# Nanobody variants against a HigA2-like protein

The target is a bacterial HigA2-like helix-turn-helix domain-containing protein.

Target sequence: MADDLGLTDVDAYMMELKAKLYTKSSALIKASKYTHEQIAHQMGTSRSRISRIANHGENNVSIELLIKLIATLEGKQAIKFAA

Starting nanobody, numbered sequentially along the chain: QVQLVESGGGLVQAGGSLRLSCAASGNLFNVDAMGWYRQTPGSQRELVATIDYKNGRFAGNTNYVDSVKGRFTISGDNAKNTVYLQMSSLKPEDTAVYYCNLDKYNEVLGRYDDYWGQGTQVTVSS

The predicted pose of the binder on its target:
Amino acid sequence: MADDLGLTDVDAYMMELKAKLYTKSSALIKASKYTHEQIAHQMGTSRSRISRIANHGENNVSIELLIKLIATLEGKQAIKFAA
Amino acid sequence: QVQLVESGGGLVQAGGSLRLSCAASGNLFNVDAMGWYRQTPGSQRELVATIDYKNGRFAGNTNYVDSVKGRFTISGDNAKNTVYLQMSSLKPEDTAVYYCNLDKYNEVLGRYDDYWGQGTQVTVSS
Repeated sequence: MADDLGLTDVDAYMMELKAKLYTKSSALIKASKYTHEQIAHQMGTSRSRISRIANHGENNVSIELLIKLIATLEGKQAIKFAA
Repeated sequence: QVQLVESGGGLVQAGGSLRLSCAASGNLFNVDAMGWYRQTPGSQRELVATIDYKNGRFAGNTNYVDSVKGRFTISGDNAKNTVYLQMSSLKPEDTAVYYCNLDKYNEVLGRYDDYWGQGTQVTVSS
């Protein structure tokens, strides 16, 4: 059955979710027709940070940023946030 | 307000080694990472290696693109605020201009900004 250590189980779930979001974000950046500089401008971050995310080299990335990246890059190139 | 000065490039035969250095000076608060990128004519700058930087010190976490893993090593010297790229087993396809980079949070604009060195040429001949 499920592990019932409570917050430890939730922490493990959140870590797995973050890893999946990271993998998807990296793939989307690599496949994008936009340059890393264009993505960085849209996201309000640096070009180097986008490049690091694309190569799984950013160790301190938030789930929020990863979700924003996916929403930005999967939106039909007409980037919009459904706030 | 931040300056990056690269050195150590040059001409080397395939299979050879080079060590690049990048000395950082100026206001290094809010720097998140330093690293090396490379660029050939007609292409975008490509990530080579990164090292975390926190609270004025190299944090030791490193990352490399697949094409250089096992051949290149990034490291830092806290006393000199200098990042190094040790390149071994060099191949002709490693020929590029190598740029030092750092990533710093700009509190006035509320965003991260890149800082780049002027670049150093590495040429690997067969």

All structures and binding effects described here are inferred by computation, not observed in experiments.

## Side chains in CDR1 and CDR3

Problem: The starting nanobody is the first working design. What does D32E, in CDR1, do to it?

Solution: The predicted effect is negative. Asp32 forms a salt bridge with target Arg49. Glutamate keeps the charge and adds a methylene, yet the variant cannot be placed reliably on the target, so charge alone seems insufficient.

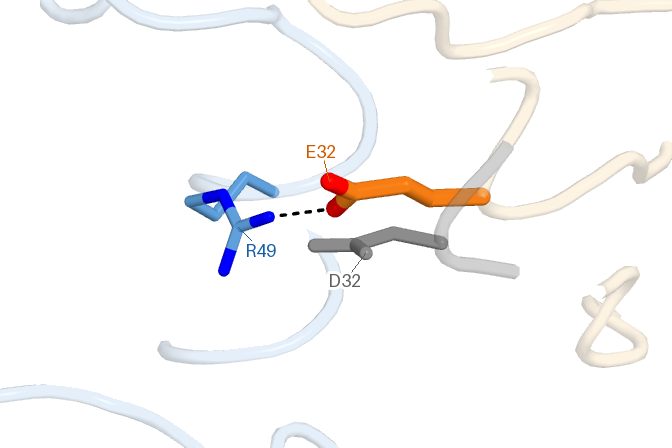
D32E near Arg49, with the old side chain in gray, the new one in orange and target residues in blue. Each close-up shows one of several predicted models, with close polar atoms joined by dashes; the description keeps to bonds found in a majority of the models.

Problem: How does the CDR3 charge reversal D103R fare?

Solution: It is computed to be unfavorable. Asp103 hydrogen-bonds to target Ser46 and forms a salt bridge with target Arg52. The variant's binding mode is uncertain, but an arginine here would probably repel Arg52.

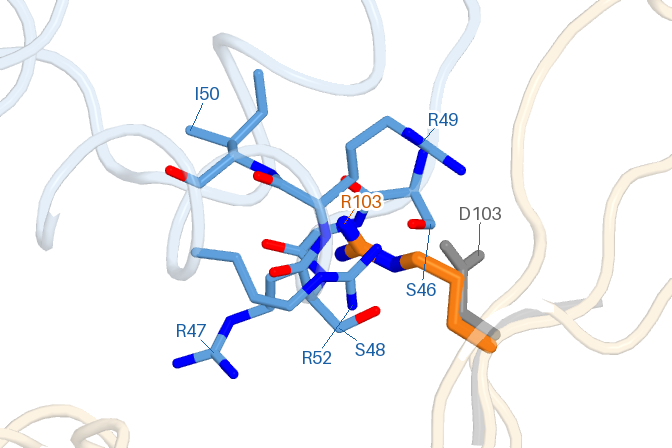
D103R overlaid on the earlier pose, near target Ser46, Arg49 and Arg52.

Problem: What happens when D32A trims the CDR1 aspartate to a methyl group?

Solution: The mutation is predicted to diminish binding, and no dependable pose emerges. Alanine cannot form the salt bridge with target Arg49 and offers no polar group in its place, which may explain the result.

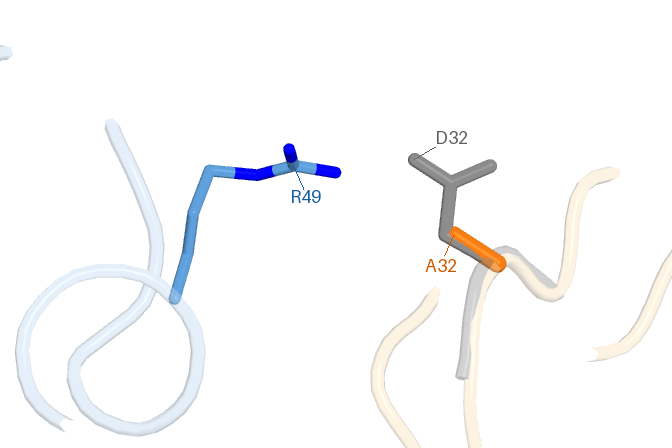
D32A overlaid on the earlier pose, near target Arg49.

Problem: What follows from placing an acid in CDR3 with Y112E?

Solution: Y112E is predicted to be harmful. Tyr112 rests against target Ser46 and Arg49. Although glutamate could in principle pair with the arginine, the complex is poorly defined, suggesting that the flat ring matters more than a complementary charge.

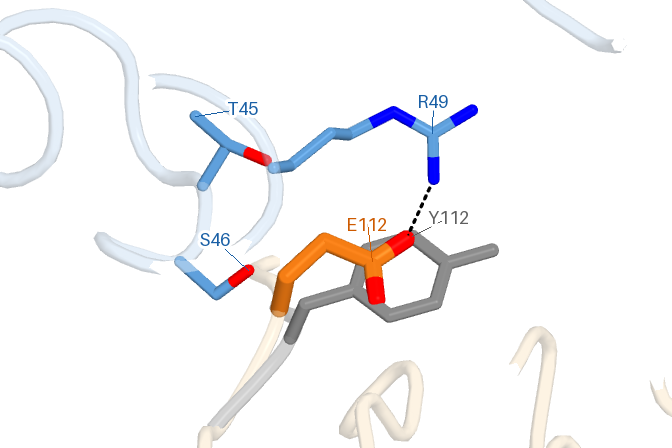
Y112E with target Thr45, Ser46 and Arg49.

Problem: How does N101H, at the start of CDR3, affect the design?

Solution: Its predicted effect is negative. Asn101 only grazes target Ser48, and the variant has no clear placement. The bulkier histidine may crowd this spot, though so slight a contact explains little.

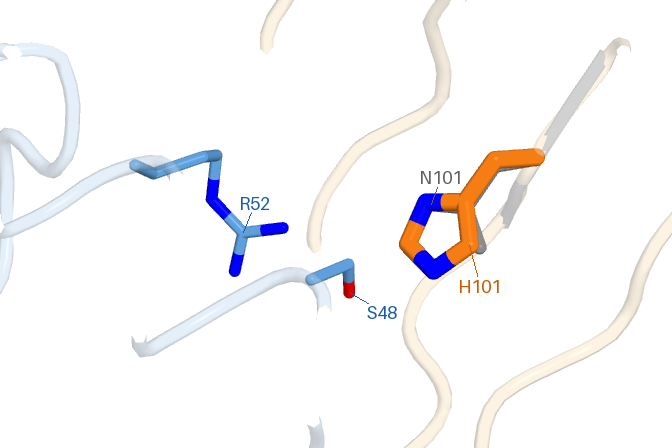
N101H overlaid on the earlier pose, near target Ser48 and Arg52.

Problem: What does a neutral side chain do at CDR3 position 103, in D103T?

Solution: This mutation is predicted to diminish binding, leaving the pose unresolved. Threonine might still hydrogen-bond to target Ser46, but it cannot form a salt bridge with target Arg52. Together with D103R, this points to a need for negative charge.

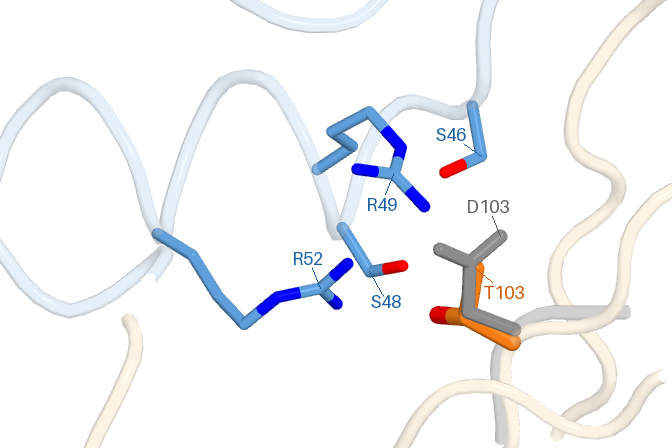
D103T overlaid on the earlier pose, near target Ser46, Ser48 and Arg52.

## CDR3 beside target residues 46 to 49

Problem: The working design is still the starting sequence. What is the effect of D114Q, near the end of CDR3?

Solution: It is computed to be unfavorable. Asp114 lies against target Ser46, Arg47 and Ser48, hydrogen-bonding to the backbone of the last two and to the Ser48 side chain. A short carboxylate suits this spot, where a helix begins and exposes backbone NH groups. Longer, neutral glutamine probably fits less well, and it yields no trustworthy pose.

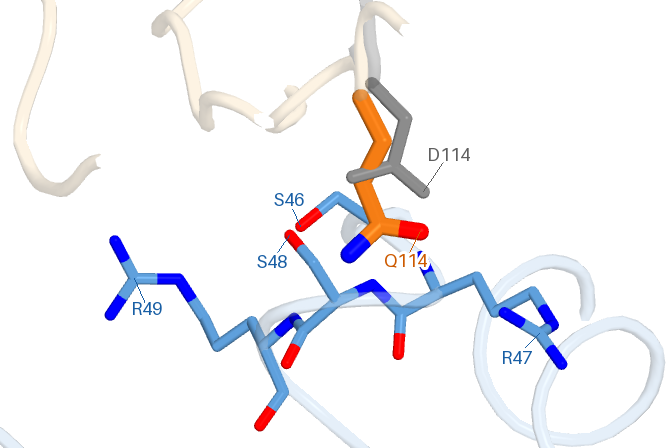
D114Q overlaid on the earlier pose, near target Ser46, Arg47 and Ser48.

Problem: What about an aromatic ring at the same position, D114Y?

Solution: The variant is predicted to bind less well, and its orientation is uncertain. Tyrosine is uncharged and much larger than aspartate, so it is unlikely to reproduce the compact hydrogen bonding to target Arg47 and Ser48.

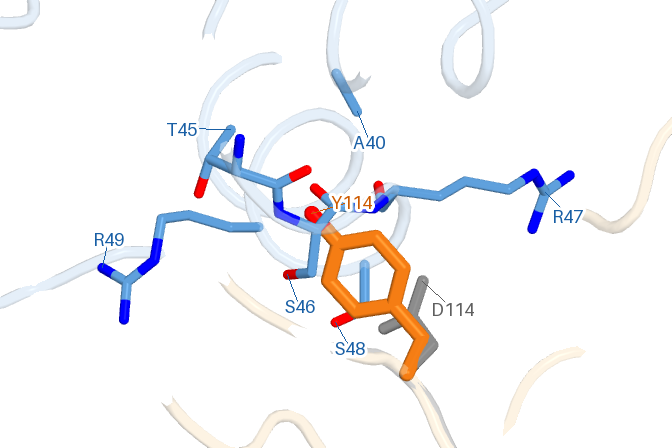
D114Y overlaid on the earlier pose, near target Thr45, Ser46, Arg47 and Ser48.

Problem: How does Y112V, with its small hydrophobic side chain, compare?

Solution: The predicted effect is negative, with no convincing arrangement of the complex. Short, branched valine probably cannot cover target Ser46 and Arg49 as the tyrosine ring does.

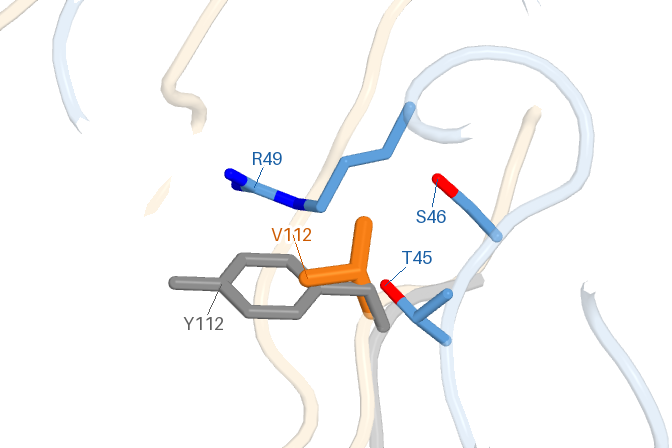
Y112V overlaid on the earlier pose, near target Thr45, Ser46 and Arg49.

Problem: D114E lengthens the CDR3 acid by one carbon. What is the result?

Solution: It is predicted to be harmful, and the variant cannot be positioned with confidence. Since the charge is unchanged, the hydrogen bonds to target Arg47 and Ser48 seem to depend on aspartate's exact reach.

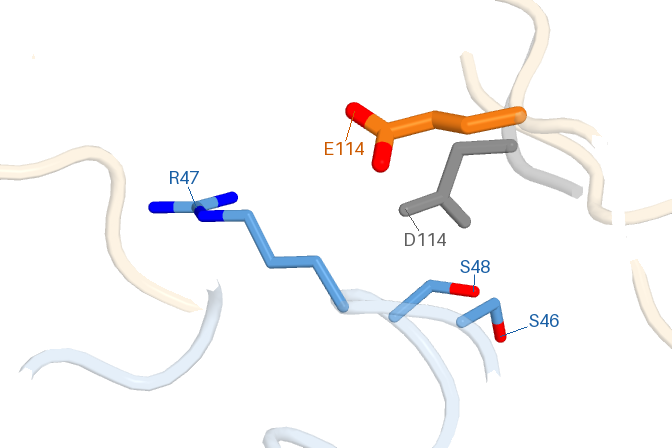
D114E overlaid on the earlier pose, near target Ser46, Arg47 and Ser48.

Problem: What does Y112R, a long basic side chain, do in CDR3?

Solution: Y112R is predicted to diminish binding and gives no reliable pose. It replaces the ring lying against target Arg49 with a flexible chain of the same charge as that residue, plausibly adding repulsion to poorer packing.

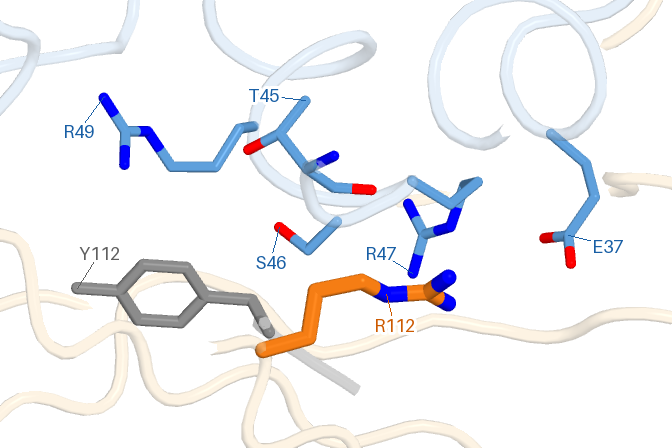
Y112R with target Glu37, Ser46, Arg47 and Arg49.

Problem: And what of a smaller, polar ring, Y112H?

Solution: The predicted effect is positive, and this variant becomes the working design. His112 keeps the packing against target Ser46 and Arg49, adds a hydrogen bond to Arg49, and pairs its backbone with that of Ser46. In the nanobody framework, Asn63 and the Tyr64 backbone gain hydrogen bonds to target Asn55. Retaining a flat ring may be what separates histidine from the other replacements.

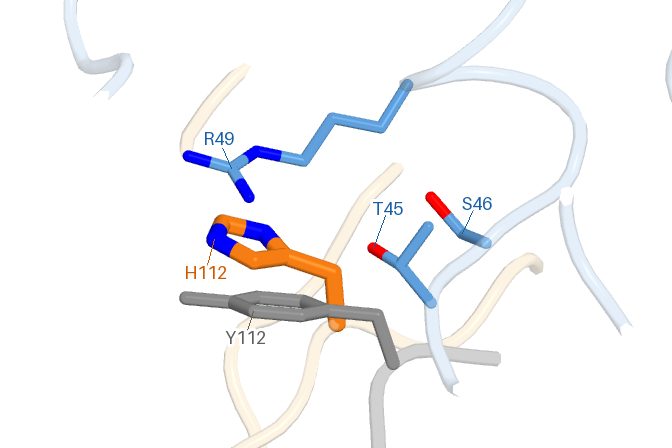
Y112H with target Thr45, Ser46 and Arg49.

## Position 32 and the end of CDR3

Problem: With His112 in place, what does D32N do in CDR1?

Solution: It is predicted to boost binding and is carried forward. In this background Asp32 no longer has a steady target contact, whereas Asn32 hydrogen-bonds to target Glu58. An amide can donate a hydrogen bond to an acid that aspartate would repel. The surroundings differ from those of D32E and D32A, so the best residue here may depend on the rest of the design.

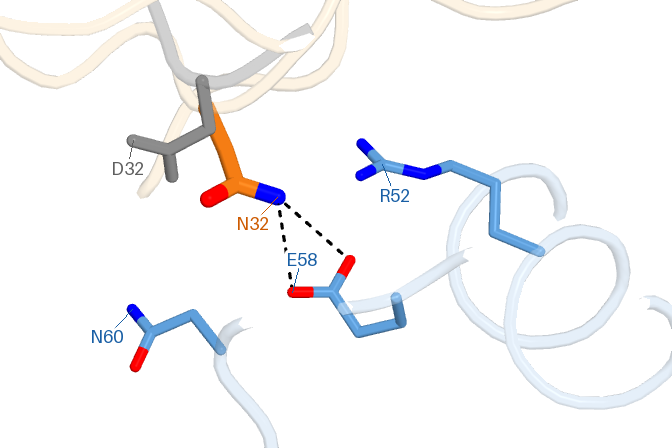
D32N with target Arg52, Glu58 and Asn60.

Problem: The working design now has Asn32 and His112. How does D113E, in CDR3, fare?

Solution: The mutation is computed to be favorable and joins the working design. Both acids merely brush target Ser46, so the contacts do not explain the gain.

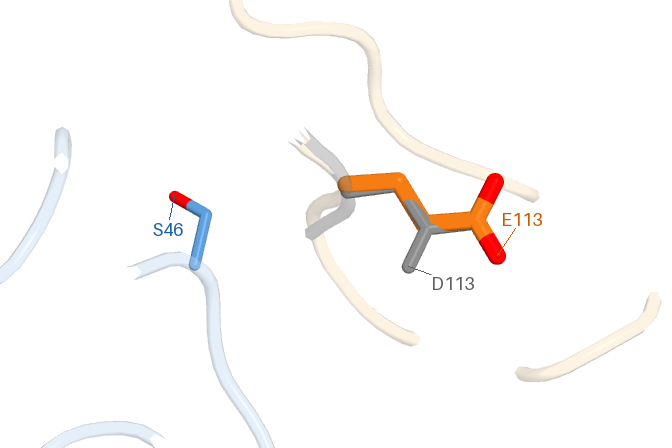
D113E with target Ser46.

Problem: What happens if H112Y now restores the original tyrosine?

Solution: The reversion is predicted to be harmless, leaving binding about the same, and the working design keeps histidine. In the current model, His112 only packs against target Arg49. Tyr112 does so too, and adds a backbone hydrogen bond with target Ser46 and a hydrogen bond to target Asn60.

Elsewhere, the Asn32 bond to target Glu58, absent from the working design's model, returns. However, nanobody Arg45 approaches the like-charged target Arg47, while nanobody Leu47 and Trp116 lose their packing on target Arg52 and Arg47, respectively. These changes may offset one another.

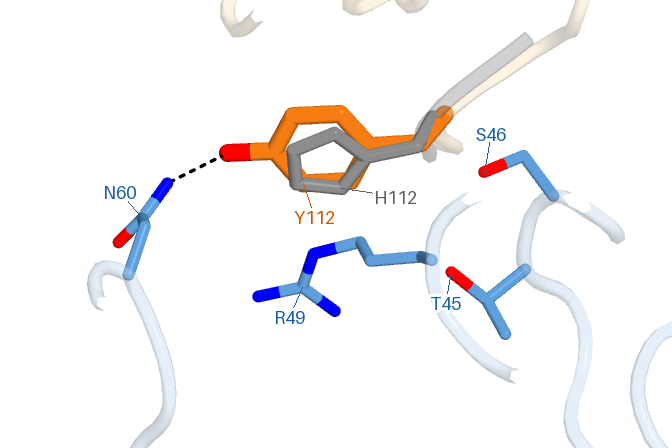
H112Y with target Ser46, Arg49 and Asn60.

Problem: What is the effect of a proline in CDR3, E113P?

Solution: It is predicted to be harmful. Position 113 still only skims target Ser46, but its neighbors suffer: His112 stops packing on target Arg49, and Asp114 loses its bond to the target Arg47 backbone. Nanobody Asn32, Gln44 and Arg45 gain contacts with target Glu58, His36 and Arg47, respectively, apparently without compensating. Proline's constrained backbone may distort the loop.

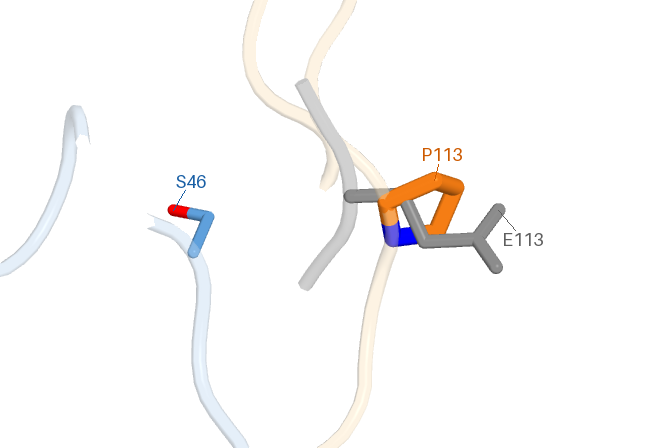
E113P with target Ser46.

Problem: How does D114E behave alongside Asn32, His112 and Glu113?

Solution: The predicted effect is strongly negative. Glu114 still packs on target Ser46 and hydrogen-bonds to Ser48, but loses the packing on Ser48 and the bond to the Arg47 backbone. Nanobody Trp116 also leaves target Arg47, and nanobody Arg45 moves close to that like charge. Although Asn101 and Asp103 in CDR3 gain bonds to target Ser48, the extra methylene seems to spoil the fit.

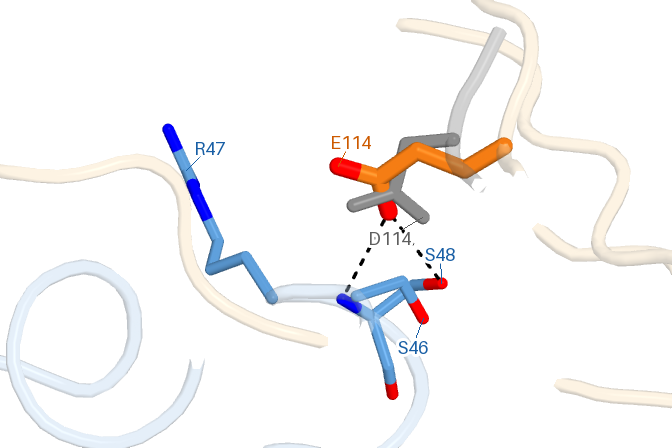
D114E with target Ser46, Arg47 and Ser48.

## Across the CDR loops

Problem: What results from combining A33L in CDR1, T50I in CDR2, and H112Y and D114V in CDR3?

Solution: The combination is computed to be highly unfavorable, with no credible pose, and is not kept. Ala33 and Thr50 both pack on target Arg52, where larger side chains might crowd. Valine cannot make Asp114's side-chain hydrogen bonds to target Arg47 and Ser48. H112Y alone has a neutral predicted effect, but this variant cannot apportion the loss among the mutations.

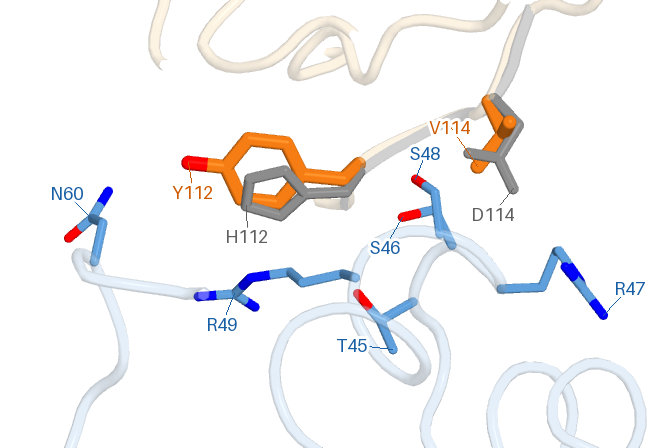
D114V and H112Y overlaid on the earlier pose, near target Ser46, Arg47, Ser48 and Arg49.

Problem: What results from combining N32K in CDR1 with N106D, H112Y and E113D in CDR3?

Solution: This set is predicted to be helpful and becomes the working design. Positions 32 and 106 have no steady target contact before or after, and position 113 still just grazes target Ser46. Tyr112 keeps the packing on target Arg49, adds packing on Ser46 and hydrogen-bonds to Asn60. Nanobody Asp103 gains a bond to target Ser48. No single mutation can be credited.

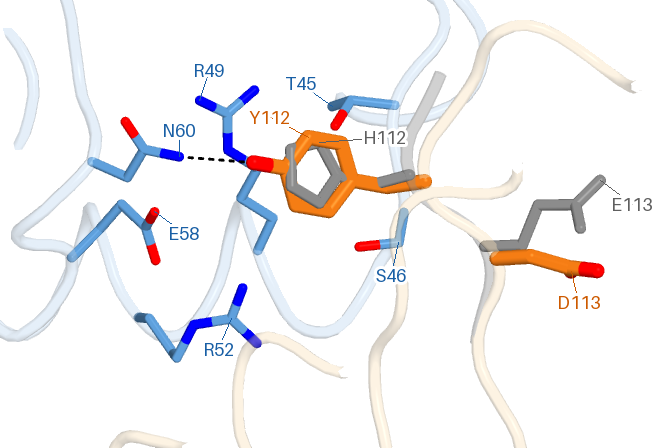
H112Y and E113D with target Ser46, Arg49 and Asn60.

## The interface as a whole

This last variant is the best overall: QVQLVESGGGLVQAGGSLRLSCAASGNLFNVKAMGWYRQTPGSQRELVATIDYKNGRFAGNTNYVDSVKGRFTISGDNAKNTVYLQMSSLKPEDTAVYYCNLDKYDEVLGRYDDYWGQGTQVTVSS

It is predicted to bind far better than the starting nanobody, with moderate confidence in the modelled interface. Because positions 112 and 113 have reverted, its only net mutations are D32K and N106D. Neither residue steadily touches the target, so their direct contacts do not explain the gain.

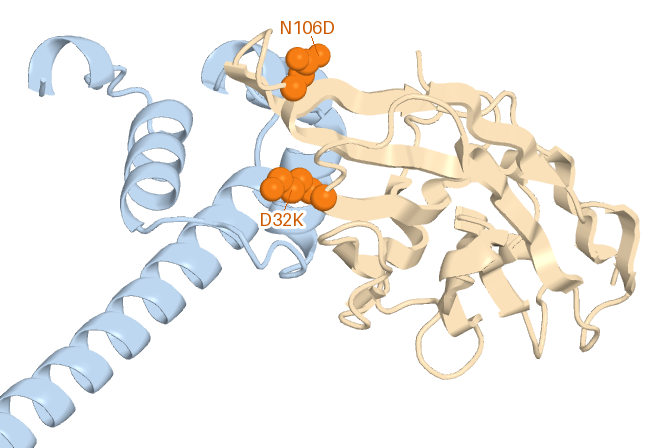
The final complex, with the target in pale blue, the nanobody in pale orange and side chains that differ from the start as orange spheres.

The predictions favor three CDR3 anchors: aspartate at 114 to hydrogen-bond with target Arg47 and Ser48, aspartate at 103 to pair with target Arg52, and tyrosine or histidine at 112 to lie against target Arg49.

Nanobody Tyr37 supports them against target Ser48 and Ser51, while Ala33, Leu47 and Thr50 pack on target Arg52. Nanobody Asn63 and Tyr64 hydrogen-bond to target Asn55, and Asp52 to target Asn59. None of these supporting positions is tested alone. Position 32 depends on context and can do without its original salt bridge.

The predictions argue against replacing Asp114, even with glutamate, and against arginine or threonine at 103, a side chain without an aromatic ring at 112, histidine at 101 and proline at 113.